We began with an 88-residue helical minibinder set against a DUF3168 domain-containing protein. Its second and third helices lay across the target's exposed strands, and the loop between them reached a neighbouring target helix.

The target sequence: MKIGAAALQKALFEALKNDGELIETLGGERVYDHVPARTPFPYVTLGETMCRDWSTASEEGGEHFLNIQIWARESGRKRVLDIAAKIAMRLDEKPVEIEGHRLVNLMLTEVLARNTDGLGSYLGTMRYRAVTEPA

The starting binder: NENEPVALDELFRLLDEFERVLEEFRRSGGDPELSERLFELIKRLNELGSRHNRQNLELSDEAQEFFRRYGDAVFDFARERREFERQR

Computed backbone of the complex, before any changes:
């Protein structure tokens, strides 16, 4: 049961995809749910959301654990962290509007960066925890 | 300001206050004035916590513990607030 999860994910996707500073840093509108084949680095994907409602299926509020992945090459670790900073800034500076729900809290809880291919490619993972309730 | 460092000690002090006000909120049966105060504290904690994260993207164990504790407290508040509203 994912109360508000789809709306939250849609809102996060739109916030990041449309952020001018992030677009400039990525070299395009490179934020995806589903990555096209041969997508050039760098790019950002939204991972699956794990939801926990407040007790039963009849409860409307919930808690969300979600990941944002950052894929980069050439100076990849620094590039991942630079992009993570832009994402964090965007999500901190403007409230994310969720249709039909109130975002009580959206907080970054962890950032990881790891080498994925031995050739300078890095995967960054930003972990967020959110709490939503009915508007 | 955005360039001013945020100390974990300050974050924990605000979280302690949030938890104290949350306990008062519980004892009062969901007093709307305490609910408003808790939302104000969330606003402040989010502002400072987010600034800390932007300054220290790879978080220490202590910072991770703060964010875990804070997240739990906000979750409890949101759930309990709704429960009190349903009972009215």
């Amino acid at each position: 049961m994912k109360i508000g999860a789809a709306a939250l994910q849609k809102a996060l996707f739109e916030a990041l995809k449309n952020d001018g500073e992030l677009i400039e840093t990525l070299g395009g509108e490179r934020v995806y749910d589903h990555v096209p084949a041969r997508t050039p680095f760098p790019y950002v994907t939204l991972g699956e959301t794990m939801c926990r409602d407040w007790s039963t299926a009849s409860e409307e509020g919930g808690e969300h654990f979600l990941n944002i992945q950052i894929w980069a090459r050439e100076s990849g670790r620094k590039r991942v962290l630079d992009i993570a900073a832009k994402i964090a800034m965007r999500l901190d500076e403007k409230p994310v509007e969720i249709e039909g729900h109130r975002l009580v809290n959206l907080m970054l809880t962890e950032v990881l960066a790891r080498n994925t291919d031995g050739l300078g490619s890095y995967l960054g993972t930003m972990r967020y925890r959110a709490v939503t309730e009915p508007a | 300001n955005e360039n001013e460092p945020v100390a974990l000690d300050e974050l924990f002090r605000l979280l302690d206050e949030f938890e104290r006000v949350l306990e008062e909120f519980r004892r009062s049966g969901g007093d709307p004035e305490l609910s408003e105060r808790l939302f104000e504290l969330i606003k402040r904690l989010n502002e400072l916590g987010s600034r800390h994260n932007r300054q220290n993207l790879e978080l220490s164990d202590e910072a991770q513990e703060f964010f875990r504790r804070y997240g739990d407290a906000v979750f409890d508040f949101a759930r309990e607030r709704r429960e009190f509203e349903r009972q009215r």

All structures and outcomes here came from computation, and none was checked by experiment. Each mutant was built on, and compared with, the best design so far, which I will call the template.

The first replacement was S50R, in the binder's second helix, where serine had hydrogen-bonded to target D92. Predicted affinity improved. The arginine formed a salt bridge with D92, lay against target M107 and hydrogen-bonded to the backbone of L106. Its length and charge probably let it link the acidic helix residue to the nearby strand. This mutant became the template.

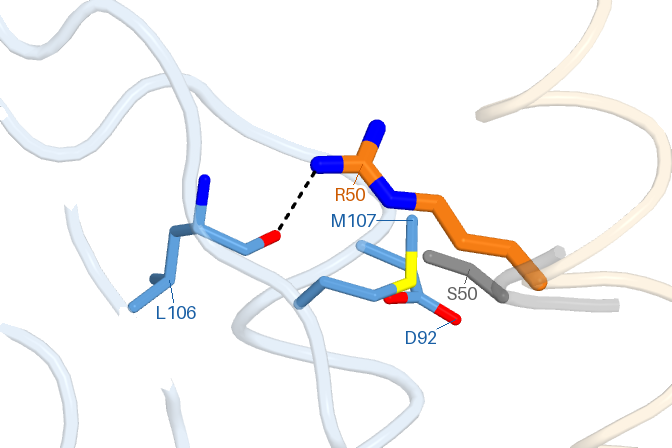
S50R beside target D92, L106 and M107, with the old side chain in gray, the new one in orange and target residues in blue. Throughout, dashed lines are the polar contacts of just the one model drawn; the description keeps to bonds found in a majority of the models.

Next came L57K, in the loop, where leucine had rested among target L81, A84, A85 and V111. This mutant was expected to fall far behind the template. Lysine only grazed L81, D82 and V111, and binder E58 lost its contact with L81. A charged tip presumably suited this hydrophobic patch poorly.

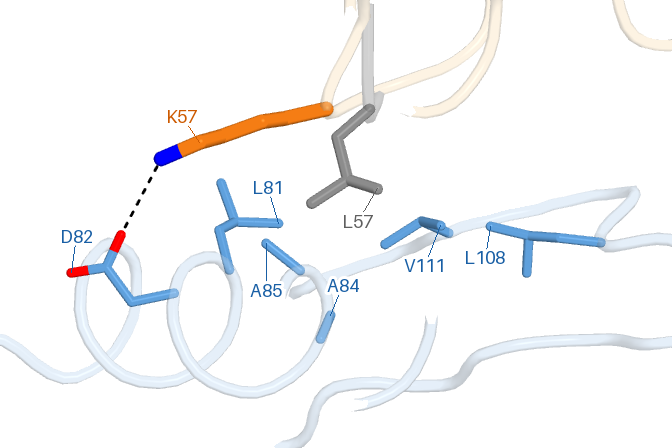
L57K with target L81, D82, A84, A85, L108 and V111.

F67Y/Y70R altered the third helix, where F67 had covered target M107 and T109, and Y70 had brushed N105 and M107. Modelled binding was much weaker than the template's. Y67 kept T109, while R70 met M107 and hydrogen-bonded to the backbone of target L108. But the binder shifted, losing the R50 salt bridge to D92 and the hold of its N46 on N105 and M107. Neither replacement could be blamed individually.

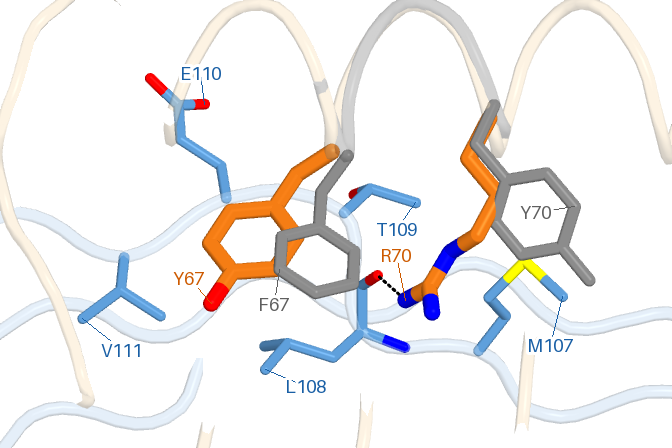
F67Y/Y70R near target M107, L108, T109, E110 and V111, with the old binder laid onto the new pose.

Further along that helix, F75L replaced a ring that had touched target W54, E63 and V131. Predicted affinity was essentially unaltered. Leucine reached the same residues, suggesting that hydrophobic bulk was enough here. The template kept F75.

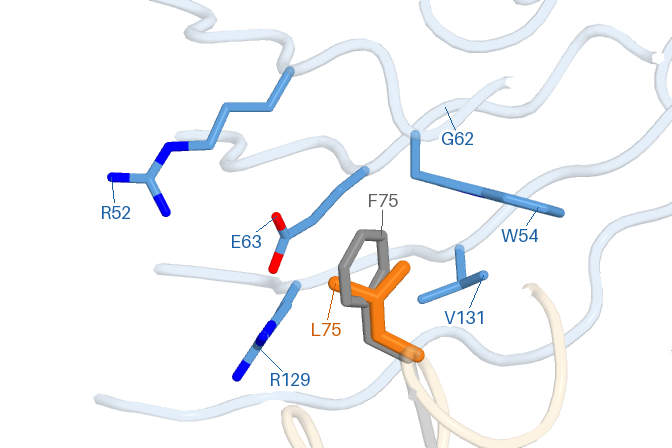
F75L with target R52, W54, G62, E63, R129 and V131.

L57F returned to the loop leucine and its patch of target L81, A84, A85 and V111. The calculation put this mutant behind the template. The ring retained those partners and added A88, but binder L59 came away from target T109. The larger side chain may have displaced the loop.

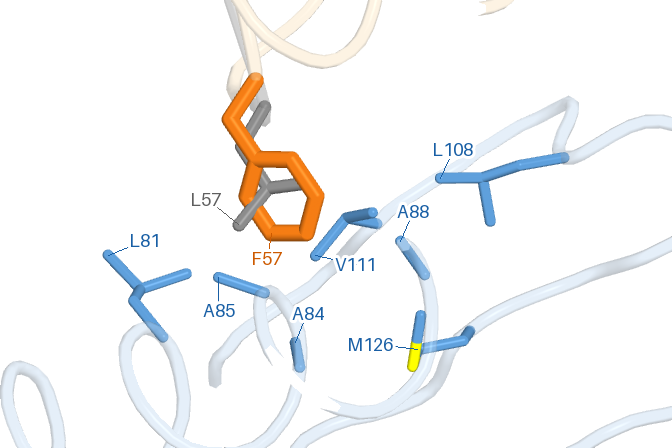
L57F with target L81, A84, A85, A88, L108, V111 and M126.

N53R changed a second-helix asparagine that had leaned on target L108 and hydrogen-bonded to its backbone. Binding was predicted to weaken. Arginine preserved both interactions and added a salt bridge to D92, but binder R50 lost its own bridge there, along with its contacts to L106 and M107. The arginines apparently competed for the same site, and N53 stayed.

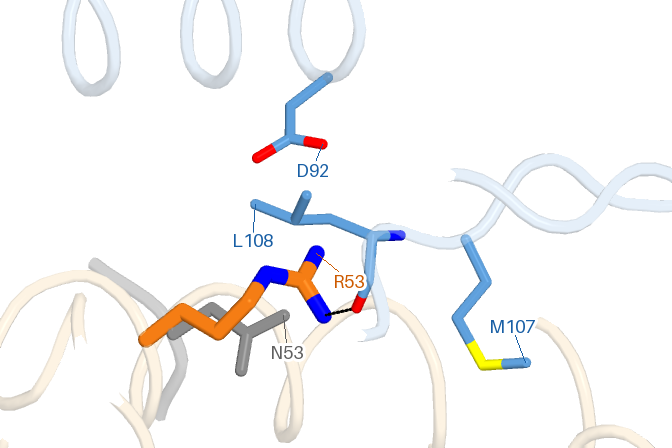
N53R with target D92, M107 and L108.

With Q64K we moved to a third-helix glutamine that had lain against target E110. Computed affinity rose. Lysine kept that contact and added a salt bridge, so its reach or its charge probably made it a better partner for the glutamate. The template now carried S50R/Q64K.

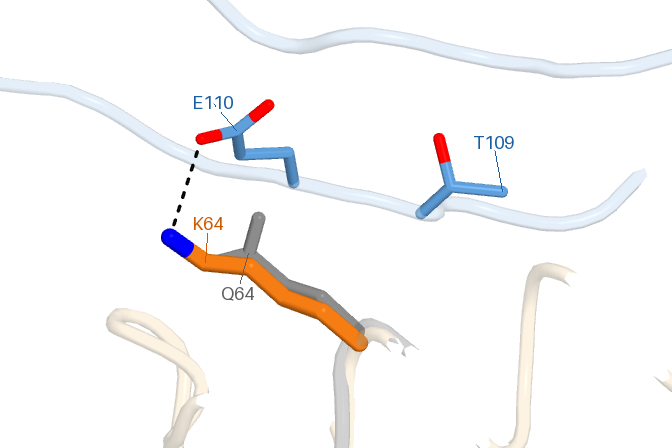
Q64K with target T109 and E110.

F67V shrank the binder side chain covering target M107 and T109. This mutant was expected to trail the template. Valine still touched both, and binder Y70 settled against M107, but R50 left M107, L59 left T109, and N53 lost its hydrogen bond to L108. The cost seemed to lie in how the neighbours rearranged.

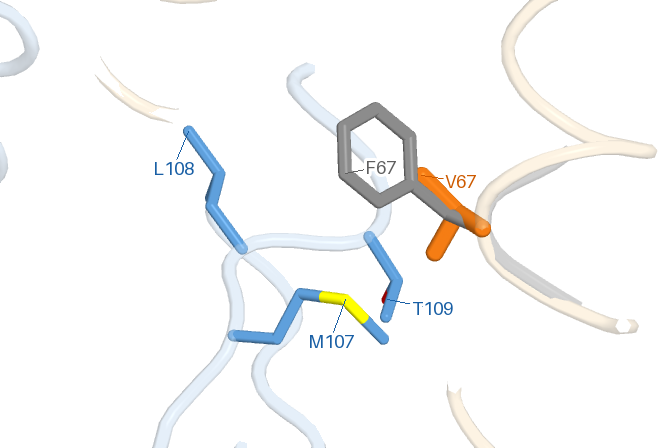
F67V with target M107, L108 and T109.

R79I replaced a third-helix arginine that had rested against target W54. Modelled binding was weaker than the template's. Isoleucine also touched W54, but binder A78 lost that tryptophan and F67 lost T109, despite small gains elsewhere. Arginine's long, flat-ended cation may have suited the aromatic ring better.

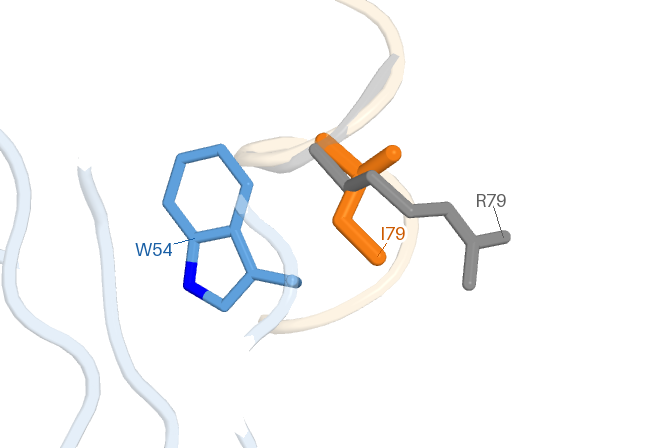
R79I with target W54.

E58R/K64F removed the loop glutamate, which had paired with target R77 and touched L81, and the lysine paired with target E110. Predicted affinity dropped sharply. R58 now put positive charge beside R77, F64 touched E110 without a salt bridge, and binder L59 and F67 both left T109. Repulsion was a plausible cause, although this mutant could not separate the replacements.

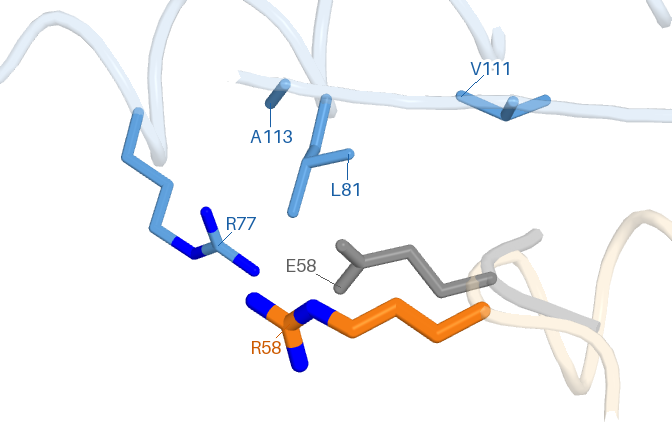
E58R with target R77, L81, V111 and A113.

L57F/R79N combined changes at the leucine against target A84 and A85 and the arginine against W54. The pair was predicted to finish behind the template. F57 spread across the patch, including A88 and L108, and N79 still touched W54, while binder E58 lost L81. L57F had already fared worse alone, so the asparagine's share was unclear.

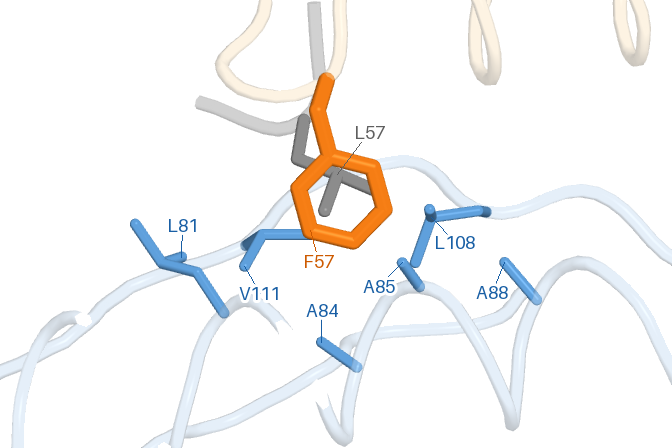
L57F with target L81, A84, A85, A88, L108 and V111.

R81Q concerned a third-helix arginine that had formed a salt bridge with target E133 while sitting near the like charge of target R102. Computed binding was weaker. Glutamine found no lasting partner, and contact with target V131 passed from binder F75 to V74. The attraction to E133 had apparently outweighed any repulsion from R102.

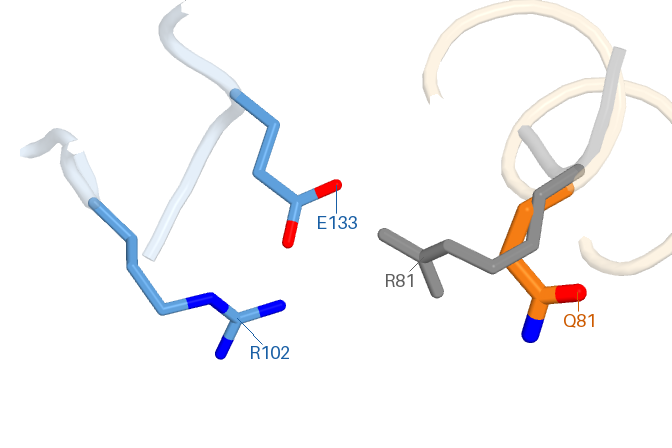
R81Q with target R102 and E133.

N53I/F67V replaced both the asparagine bonded to the backbone of target L108 and the ring over M107 and T109. Predicted affinity improved. I53 lay against L108 without the hydrogen bond, and V67 kept T109. Binder Y70 took up M107 and R54 gained A88, though L59 lost T109 and R68 lost a backbone hydrogen bond to target R129. Since F67V alone had hurt, the gain evidently depended on I53, perhaps through hydrophobic contact with L108, but isoleucine was never tried without the valine. Both replacements entered the template.

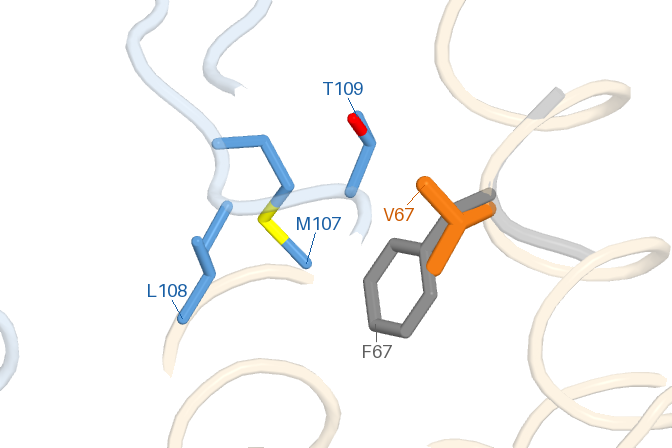
F67V with target M107, L108 and T109.

E58R/D72N changed the glutamate at target R77 and L81 together with a third-helix aspartate paired with target R129. This mutant was expected to land well behind the template. R58 made no stable contact, N72 offered R129 a hydrogen bond in place of the salt bridge, and binder R50 let go of L106 and M107. Both mutants containing E58R had thus fared very poorly, casting suspicion on that charge reversal without isolating it.

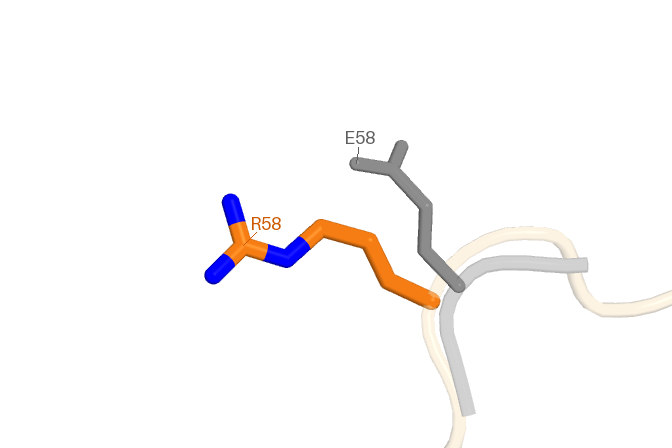
E58R, with the old binder laid onto the new pose and no target residue close enough to be drawn.

I53T/L57M altered the isoleucine on target L108 and the leucine on A84, A85 and V111. Modelled binding fell short of the template's. Threonine kept L108 and methionine kept the alanines, but V111 was lost, as were the binder's contacts from R50 to M107 and from R54 to A88. A looser hydrophobic fit was a likely explanation, with either replacement possibly responsible. The template stood.

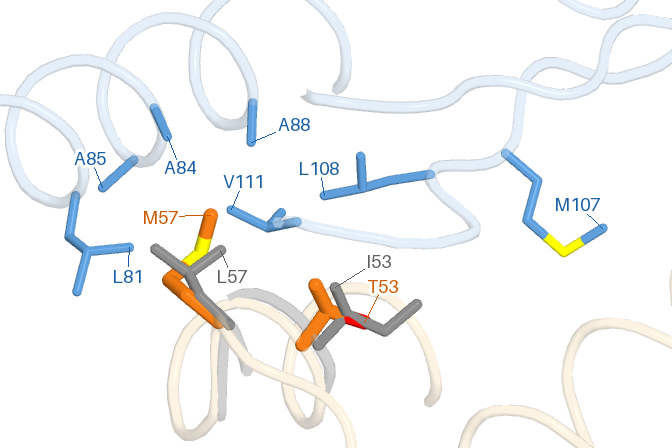
I53T/L57M with target L81, A84, A85, A88, M107, L108 and V111.

K64Y exchanged the lysine paired with target E110 for an aromatic ring. Predicted affinity stayed about level. Tyrosine lay against E110 without a salt bridge, so broad contact could apparently substitute for charge here. The template kept K64.

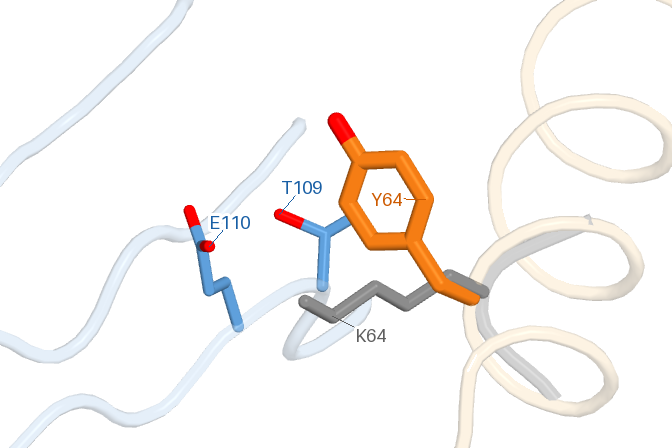
K64Y with target T109 and E110.

The best design overall therefore carried S50R/N53I/Q64K/F67V. It was predicted to bind far better than the starting design, and its interface was modelled with confidence.

Its sequence: NENEPVALDELFRLLDEFERVLEEFRRSGGDPELSERLFELIKRLNELGRRHIRQNLELSDEAKEFVRRYGDAVFDFARERREFERQR

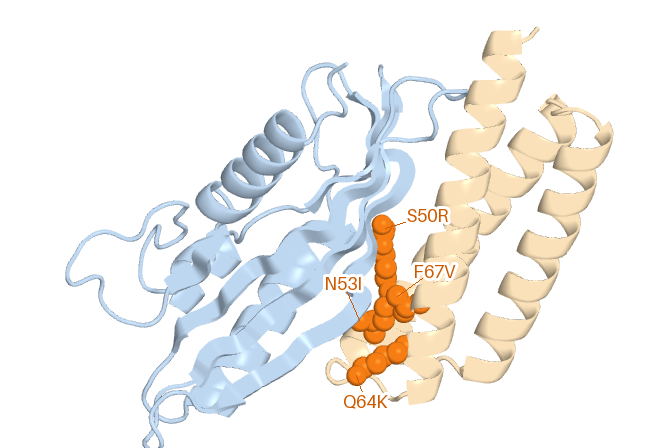
The whole final complex, with the target in pale blue, the binder in pale orange and the side chains that differ from the start as orange spheres.

So what did this target want? The predictions favored a hydrophobic centre with matched charges around it. At that centre, binder position 57 did best as leucine, against target A84, A85 and V111, and position 53 as isoleucine, against L108. Valine at 67 belonged with that isoleucine and was unfavorable without it. Binder position 75, beside target W54 and V131, accepted phenylalanine or leucine.

Around these, the predictions favored arginine at binder position 50 for target D92 and the adjacent strand, at 79 for W54, and at 81 for E133. Position 64 took lysine or tyrosine against target E110. They also supported keeping the binder's acidic E58 and D72 opposite target R77 and R129, although that evidence came only from paired replacements. The things to avoid were lysine or a bulky ring at 57, an arginine at 53 competing for D92, and probably positive charge at 58.